The target is the addiction module toxin RelE, from bacteria.

Target sequence: MNFESLSEFDKDLKSLLKKYRTLQEDLEILKRILQLRPDAHPPHSFQIDGLGLETCVIKVKKIACKALKGKGVNSGLRLIYAHFEAEDKIVFVELYHKNEKDSEDRERILANFS

Starting minibinder sequence: GNFGDFWKNPAIGIAIGRKFIEEQGLTPFQISDILYEEWKRKNPGKPFDSKMFDIFDYISDALQVIYDEYLERKKAAQ

Structure prediction before any mutation:
């Protein structure tokens, strides 16, 4: 599995690290999980439909954050990634907290995968 | 037995989940799986879209509060 990230995702991560100090380590754990289970697993993650894209774009709501002790996978963090099955590749698209945004940045997705 | 149309009225999903917590000690994660299987059974072939994801997320967040209180009550009884 090859992991890449959008430059916008790298900026998301840098900003969130200020508040969620373990997030780099949490992301590495998530990569190990995604290597084994890259597909969407409703209701905990789902493929975003209605974008008019051939690219499989997945939203995850159950993301562990060690810095938020006692929260487990209910950190409030949301991750968007694109999965390219034929290339065995994942591209991280967006990371945000539900307290800062209600939903993913659809313009970012469309600009990068249309 | 009757799950109703909990995806149209999240209060139904919360009431069902509360019973699962109080009676069986299930986690919100486990309850979300149960609700998803029922939704899938009643909506065959229908994609699980962003709106449905948000409804399930709302129910799960409410159940997490209920579950945390349940755990505190169980811990205090020991």
């Amino acid at each position: 599995m090859n992991f890449e990230s959008l430059s916008e995702f790298d900026k998301d991560l840098k900003s969130l690290l200020k508040k969620y100090r373990t997030l780099q380590e949490d992301l590495e754990i998530l990569k190990r999980i995604l290597q084994l289970r890259p597909d969407a697993h409703p209701p905990h993650s789902f493929q975003i439909d209605g974008l008019g894209l051939e690219t499989c774009v997945i939203k995850v709501k159950k993301i562990a954050c060690k810095a938020l002790k006692g929260k487990g996978v209910n950190s409030g963090l949301r991750l968007i990634y694109a999965h390219f099955e034929a290339e065995d590749k994942i591209v991280f698209v967006e990371l945000y907290h539900k307290n800062e945004k209600d939903s993913e940045d659809r313009e970012r997705i469309l600009a990068n995968f249309s | 037995g009757n799950f109703g149309d909990f995806w149209k009225n999240p209060a139904i999903g919360i009431a069902i989940g509360r019973k699962f917590i109080e009676e069986q000690g299930l986690t919100p994660f486990q309850i979300s799986d149960i609700l998803y299987e029922e939704w899938k059974r009643k909506n065959p072939g229908k994609p699980f879209d962003s709106k449905m994801f948000d409804i399930f997320d709302y129910i799960s967040d409410a159940l997490q509060v209920i579950y945390d209180e349940y755990l505190e009550r169980k811990k205090a009884a020991q």

All structures and outcomes described here are computed predictions, and none has been measured in an experiment.

## Step 1

Problem: Each step edits the parent, the best binder so far, which at first is the starting design. Here the edits are Asp33 to Asn and Phe53 to Ile. Asp33, in helix 2, hydrogen-bonds to target His44, while Phe53, in helix 3, rests against target Ser45, Phe46, Lys59 and Lys61. What happens?

Solution: The modelled interaction is about as strong as before, and the parent stays. Asn33 only grazes target Pro42 and Pro43, and Ile53 meets target Phe46, Ile48 and Lys59. The binder shifts, trading some contacts for others, which may explain the even result.

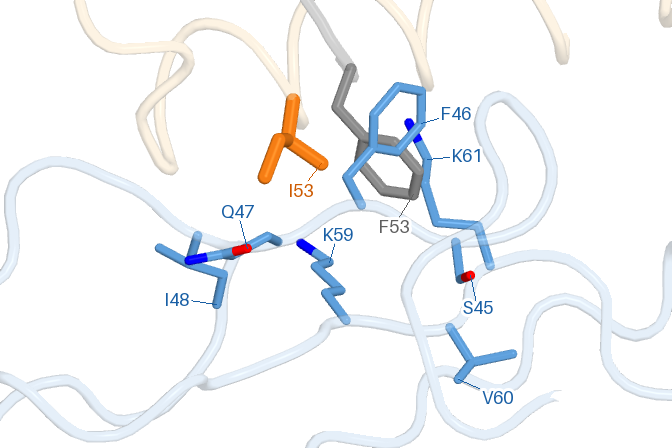
Phe53 to Ile near target Phe46, Ile48, Lys59 and Lys61, with the old side chain gray, the new one orange and target residues blue. Only one of the repeated predictions is pictured each time, with dashes for its possible hydrogen bonds; the text goes by what most predictions agree on, which may be fewer bonds.

## Step 2

Problem: The binder takes Tyr36 to Trp and Asp49 to Val. Tyr36, in helix 2, lies against target Pro42 and Pro43, and the loop residue Asp49 brushes target Phe46. How does the variant fare?

Solution: It shows a predicted loss, and neither edit is kept. The binder cannot be placed reliably, so its new contacts are unknown. Tryptophan may be too bulky beside the prolines, though the loop edit could also be responsible.

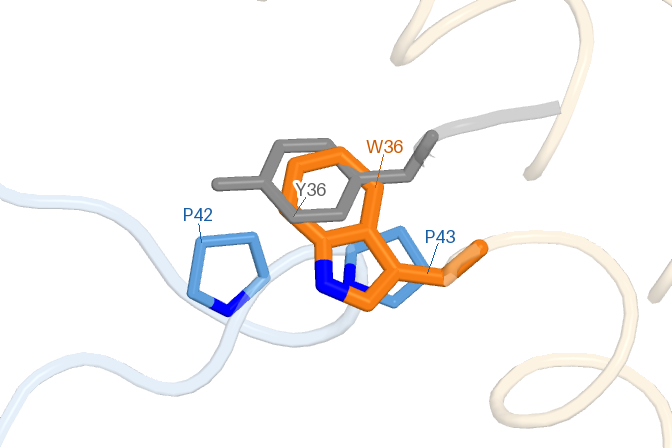
Tyr36 to Trp beside target Pro42 and Pro43.

## Step 3

Problem: The binder's loop residue Phe48 sits against target Pro42, Pro43 and Phe46, and its Asp61, in helix 3, forms a salt bridge with target Lys98. What follows from Phe48 to Tyr and Asp61 to Ser?

Solution: The modelled interaction gets weaker, so the parent stands. No dependable pose emerges. A hydroxyl added at a nonpolar patch and a charge removed opposite a lysine are both plausible costs.

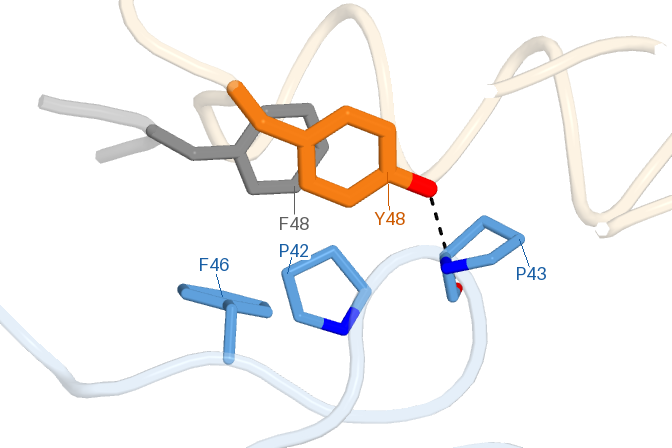
Phe48 to Tyr with target Pro42, Pro43 and Phe46.

## Step 4

Problem: The binder edits are Pro28 to Glu and Ser50 to Gln. Pro28, in helix 2, has no consistent target contact, and Ser50, in helix 3, touches target Phe46. What is the effect?

Solution: A large predicted gain makes this variant the parent. Glu28 forms a salt bridge with target Lys62, and Gln50 adds a hydrogen bond to target Lys59 while staying against Phe46. Both longer side chains probably help by reaching lysines, although their shares cannot be separated.

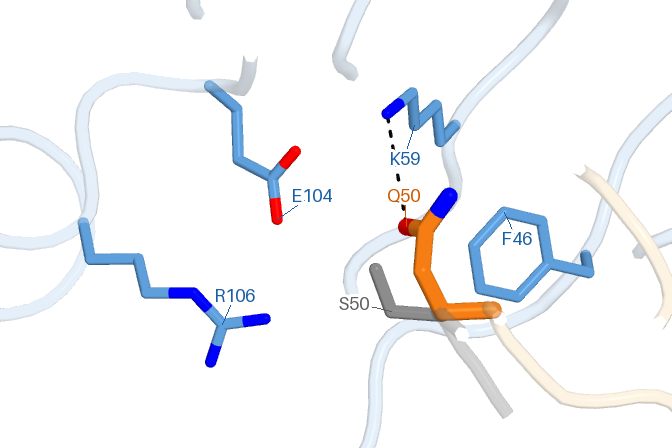
Ser50 to Gln among target Phe46, Lys59, Glu104 and Arg106.

## Step 5

Problem: Binder Ser32, in helix 2, skims target Pro43 and His44, while binder Phe53 presses on target Phe46, Lys59 and Lys61. What do Ser32 to Ile and Phe53 to His do?

Solution: They bring a large predicted loss and are dropped. With no trustworthy pose, the cause is uncertain. Polar histidine may suit the target's aromatic ring and lysine hydrocarbon chains poorly, or isoleucine may crowd position 32.

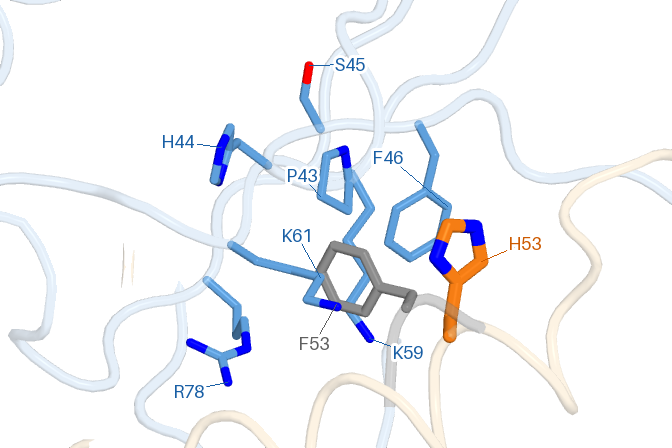
Phe53 to His near target Phe46, Lys59, Lys61 and Arg78.

## Step 6

Problem: The binder takes Phe29 to Tyr and Gln50 to Glu. Phe29, in helix 2, leans on target His44 and Val73. Gln50 touches target Phe46 and hydrogen-bonds to Lys59. How does this compare with the parent?

Solution: The modelled interaction is weaker, and the parent is retained. Tyr29 keeps target His44 but loses Val73, and binder Phe53 picks up target Pro43. Glu50 stays on target Phe46 and forms salt bridges with Lys59 and Arg106, but it also lies near target Glu104. Repulsion there, plus the cost of stripping water from a charge, may outweigh the new bridges.

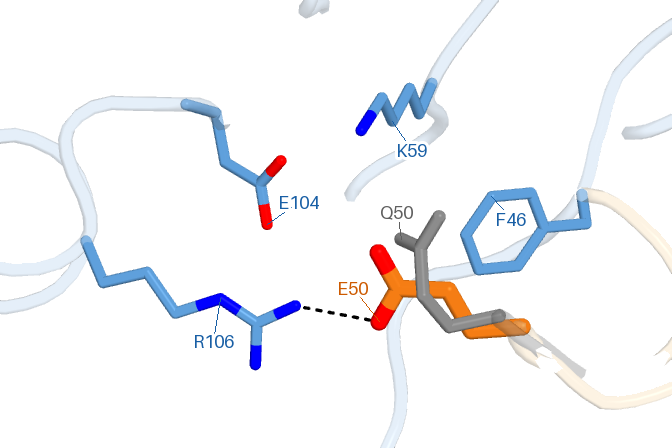
Gln50 to Glu among target Phe46, Lys59, Glu104 and Arg106.

## Step 7

Problem: In the binder's helix 3, Gln64 rests on target Asn74, and Asp68 only just reaches target Gly70. What comes of Gln64 to Lys and Asp68 to Glu?

Solution: The result is a predicted loss, so both are discarded. Lys64 makes scant contact with target Asn74, as does Glu68 with target Lys71. Binder Glu28 and Ser60 also lose their links to target Lys62, suggesting that an added positive charge may unsettle this lysine-rich region.

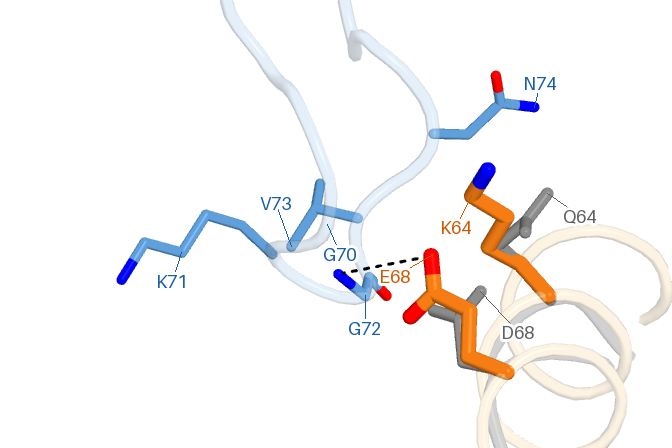
Gln64 to Lys and Asp68 to Glu along the target stretch from Gly70 to Asn74.

## Step 8

Problem: The binder edits are Gly4 to Ala and Ser60 to Glu. Gly4, in a loop, makes no lasting target contact, while Ser60, in helix 3, hydrogen-bonds to target Lys62. What is the outcome?

Solution: The modelled interaction gets stronger, and both edits enter the parent. Glu60 forms salt bridges with target Lys61 and Lys62, and binder Phe53 gains a backbone hydrogen bond to target Lys61. Ala4 still has no regular partner, so the acid reaching two lysines is the likelier contributor, though it is not tested alone.

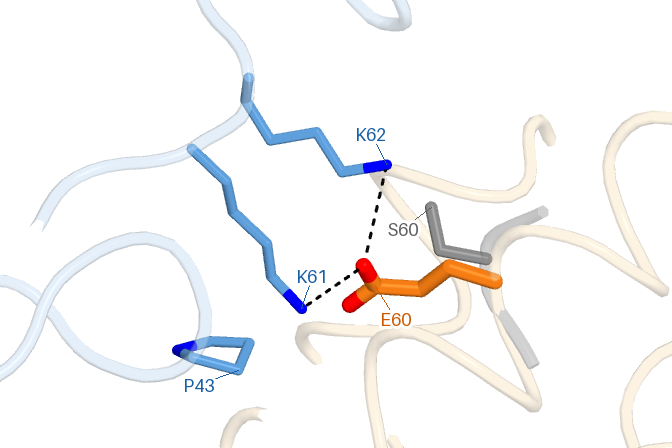
Ser60 to Glu with target Pro43, Lys61 and Lys62.

## Step 9

Problem: Binder Phe48 covers target Pro42 and Pro43. Binder Asp57, in helix 3, lies against target Lys61 and forms salt bridges with it, Arg78 and Lys98. What happens with Phe48 to Leu and Asp57 to Leu?

Solution: The predicted loss is large, and the parent is unchanged. The variant has no reliable placement. Leucine cannot pair with the three positive side chains, which is a likely cost, and removing the ring from the prolines may add to it.

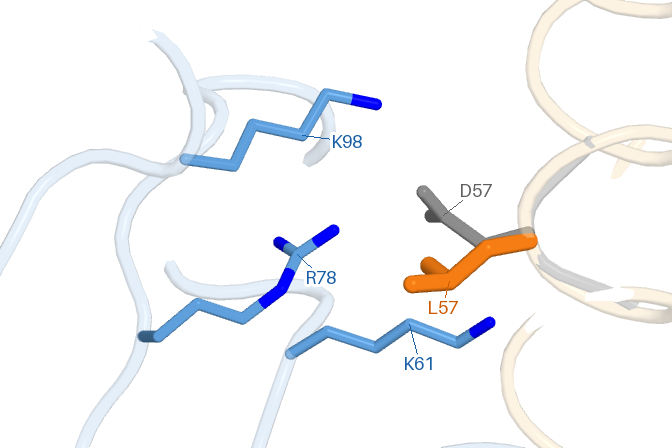
Asp57 to Leu, overlaid on the parent's pose, with target Lys61, Arg78 and Lys98.

## Step 10

Problem: The binder takes Gln50 to Ala and Asp57 to Tyr. Gln50 engages target Phe46 and Lys59, and Asp57 pairs with target Lys61, Arg78 and Lys98. How does the prediction respond?

Solution: The modelled interaction becomes much weaker, and the edits are set aside. No pose is firm enough to show contacts. Alanine gives up a side-chain hydrogen bond and tyrosine replaces a compact charge with a bulky neutral ring, so either could contribute.

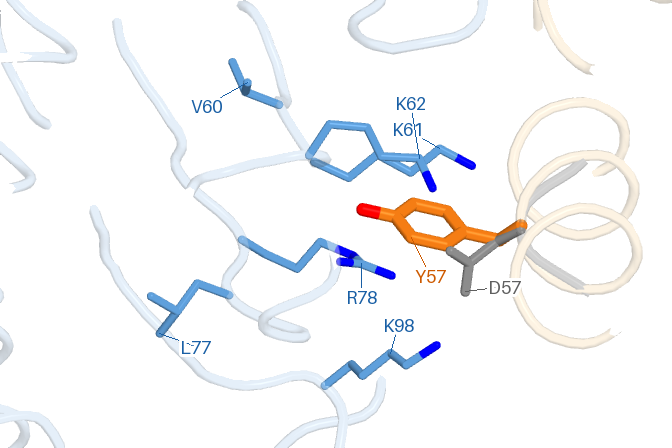
Asp57 to Tyr, overlaid on the parent's pose, near target Lys61, Arg78 and Lys98.

## Step 11

Problem: In the binder's helix 3, Phe53 contacts target Phe46, Lys59 and Lys61, with a backbone hydrogen bond to the last, and Phe56 sits on target Pro43. What results from Phe53 to Leu and Phe56 to Leu?

Solution: A large predicted loss leaves the parent in place. The binder's position becomes uncertain. Ile53 is tolerated in step 1, so a ring there does not seem essential. Leucine's shape, the loss of Phe56, or shrinking both residues together may be the trouble.

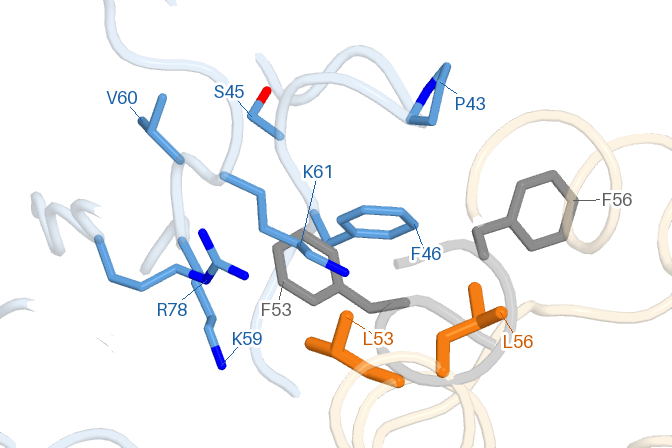
Phe53 to Leu and Phe56 to Leu with target Pro43, Phe46, Lys59 and Lys61.

## Step 12

Problem: The binder edits are Asp49 to Met and Glu60 to Asp. Asp49 lightly touches target Phe46, and Glu60 bridges target Lys61 and Lys62. How does the variant do?

Solution: Its modelled interaction is weaker, so it is not kept. Met49 contacts the target's own Asp49. Asp60 retains both salt bridges, but the backbone hydrogen bond between binder Phe53 and target Lys61 disappears. The shorter acid may reach the lysines only by disturbing the nearby fit, though methionine could also be at fault.

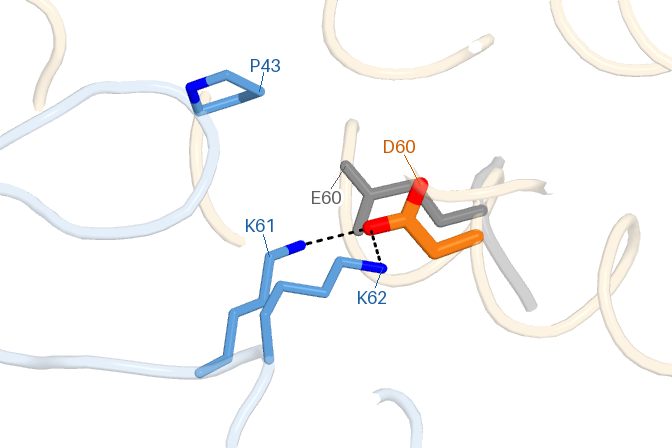
Glu60 to Asp beside target Pro43, Lys61 and Lys62.

## Step 13

Problem: Binder Glu28 has a salt bridge to target Lys62 and a hydrogen bond to Asn74. Binder Gln50 lies on target Phe46 and hydrogen-bonds to Lys59. What do Glu28 to Leu and Gln50 to Ile bring?

Solution: They give a predicted loss, and the parent carries on. Leu28 merely brushes target Asn74, and Ile50 keeps only target Phe46. Hydrocarbon side chains cannot replace the three polar links, which probably explains the decline.

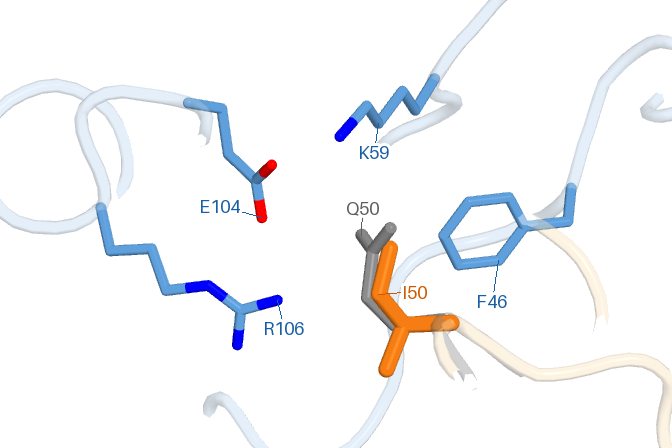
Gln50 to Ile among target Phe46, Lys59, Glu104 and Arg106.

## Step 14

Problem: The binder takes Asp33 to Glu and Glu60 to Lys. Asp33 hydrogen-bonds to target His44, and Glu60 pairs with target Lys61 and Lys62. What is the result?

Solution: The modelled interaction gets far weaker, and the pair is rejected. No convincing pose is found. Reversing the charge at position 60 would put a lysine against two target lysines, so repulsion is a reasonable suspect.

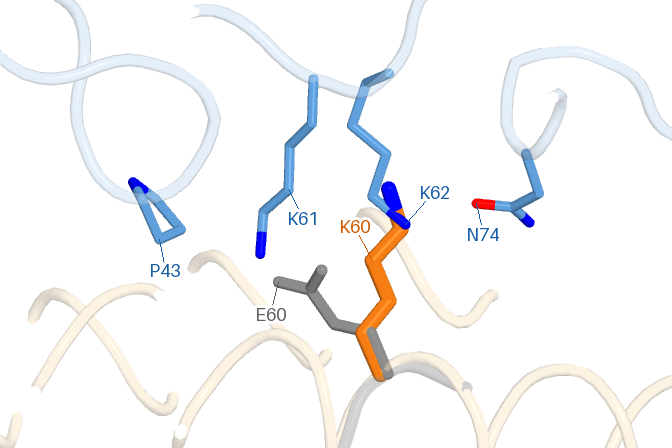
Glu60 to Lys, overlaid on the parent's pose, near target Lys61, Lys62 and Asn74.

## Step 15

Problem: Binder Ser32 makes glancing contact with target Pro43 and His44, and binder Asp33 hydrogen-bonds to that histidine. What follows from Ser32 to Phe and Asp33 to Ile?

Solution: There is a large predicted loss, so the parent remains. The new contacts cannot be assigned. Step 1 loses the same hydrogen bond with no net cost, so crowding at position 32 or a nonpolar residue at 33 seems a better explanation than that bond alone.

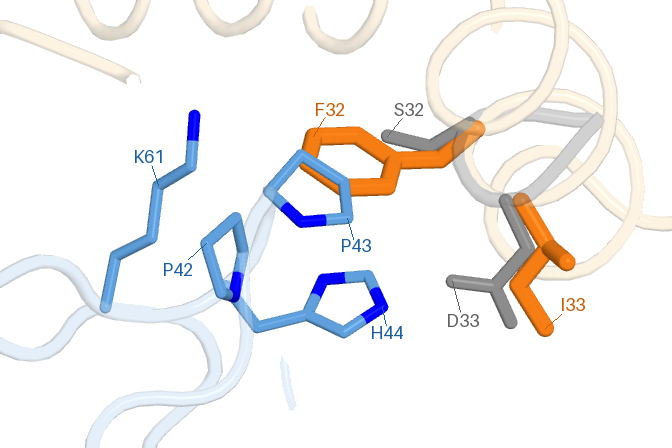
Ser32 to Phe and Asp33 to Ile, overlaid on the parent's pose, with target Pro42, Pro43 and His44.

## Step 16

Problem: The binder edits are Glu28 to Gln and Gln50 to Leu. Glu28 links to target Lys62 and Asn74, and Gln50 to target Phe46 and Lys59. How do they fare?

Solution: The modelled interaction weakens greatly, and neither is carried forward. Gln28 hardly reaches target Asn74, and Leu50 touches target Phe46 without bonding to Lys59. Target Lys62 loses its salt bridges to both binder positions 28 and 60, which may account for the size of the drop.

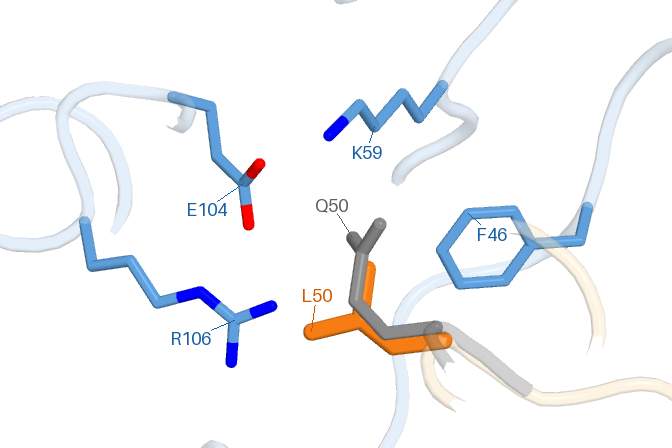
Gln50 to Leu among target Phe46, Lys59, Glu104 and Arg106.

## Step 17

Problem: Binder Phe29 nestles against target His44, Lys62 and Val73, while binder Asp57 bridges target Lys61, Arg78 and Lys98. What is the effect of Phe29 to Leu and Asp57 to Gln?

Solution: A predicted loss keeps the parent as it is. Leu29 touches only target Lys62, and Gln57 hydrogen-bonds to target Lys61 and Arg78. The smaller side chain at 29 covers less surface, and a neutral amide probably replaces the acid only in part.

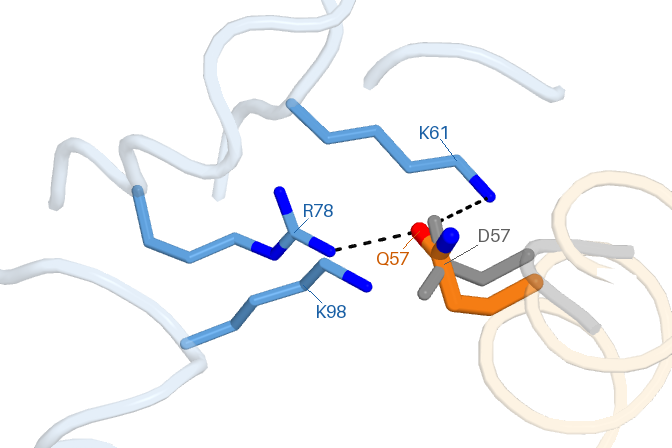
Asp57 to Gln with target Lys61, Arg78 and Lys98.

## Step 18

Problem: The binder takes Lys19 to Arg, Phe29 to Tyr, Asp33 to Glu and Lys46 to Thr. Lys19, in helix 1, and Lys46, in a loop, have no stable target contacts. Phe29 meets target His44, Lys62 and Val73, and Asp33 hydrogen-bonds to that histidine. What happens?

Solution: The edits yield a predicted gain, and all four are kept. Tyr29 holds the same three partners, Glu33 rests against target His44 in place of the hydrogen bond, and binder Phe53 gains contact with target Arg78. Arg19 and Thr46 remain off the interface. Closer packing may help, but the contacts single out no edit. Tyr29 and Glu33 each appear in an earlier losing pair, so such a loss need not count against both edits.

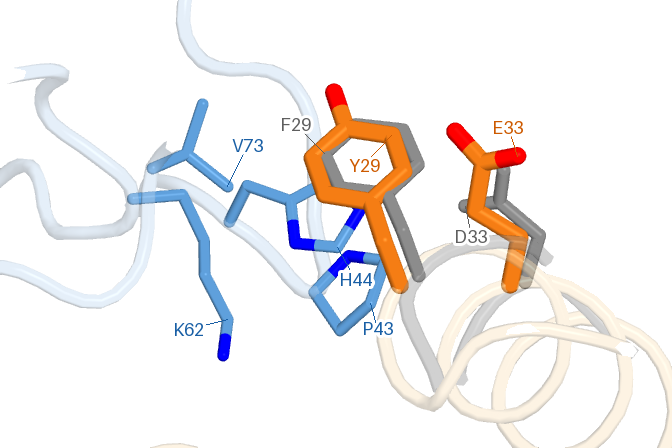
Phe29 to Tyr and Asp33 to Glu with target Pro43, His44, Lys62 and Val73.

## What the predictions favor

The best design comes from step 18 and also carries the edits of steps 4 and 8. Its modelled interaction is much stronger than the starting design's, and its interface is predicted with confidence.

Final sequence: GNFADFWKNPAIGIAIGRRFIEEQGLTEYQISEILYEEWKRKNPGTPFDQKMFDIFDYIEDALQVIYDEYLERKKAAQ

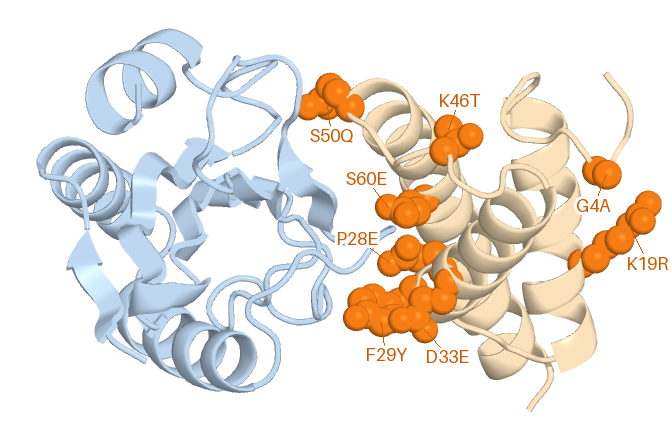
The whole final complex, with the target pale blue, the binder pale orange and side chains that differ from the start as orange spheres.

The predictions favor acids facing RelE's positive side chains. Binder Asp57 pairs with target Lys61, Arg78 and Lys98, Glu60 with target Lys61 and Lys62, Glu28 with target Lys62, and Asp61 with target Lys98. Neutral glutamine appears to suit binder position 50, where it reaches target Lys59 without opposing Glu104, and position 64, where it hydrogen-bonds to target Asn74.

Aromatic residues supply most of the packing. Binder Tyr36, Phe48 and Phe56 cover the target's Pro42 and Pro43 patch, Phe53 lies among target Phe46, Lys59, Lys61 and Arg78, and Tyr29 spans target His44, Lys62 and Val73. Beside target His44, the favored binders keep a small residue at 32 and a polar one at 33.

Because edits always come in groups, these preferences are inferences. The predictions argue against removing or reversing the interface acids, shortening Glu60, placing an acid or a nonpolar residue at 50, adding bulk at 32 or 36, putting lysine at 64, and trading the interface rings for leucine.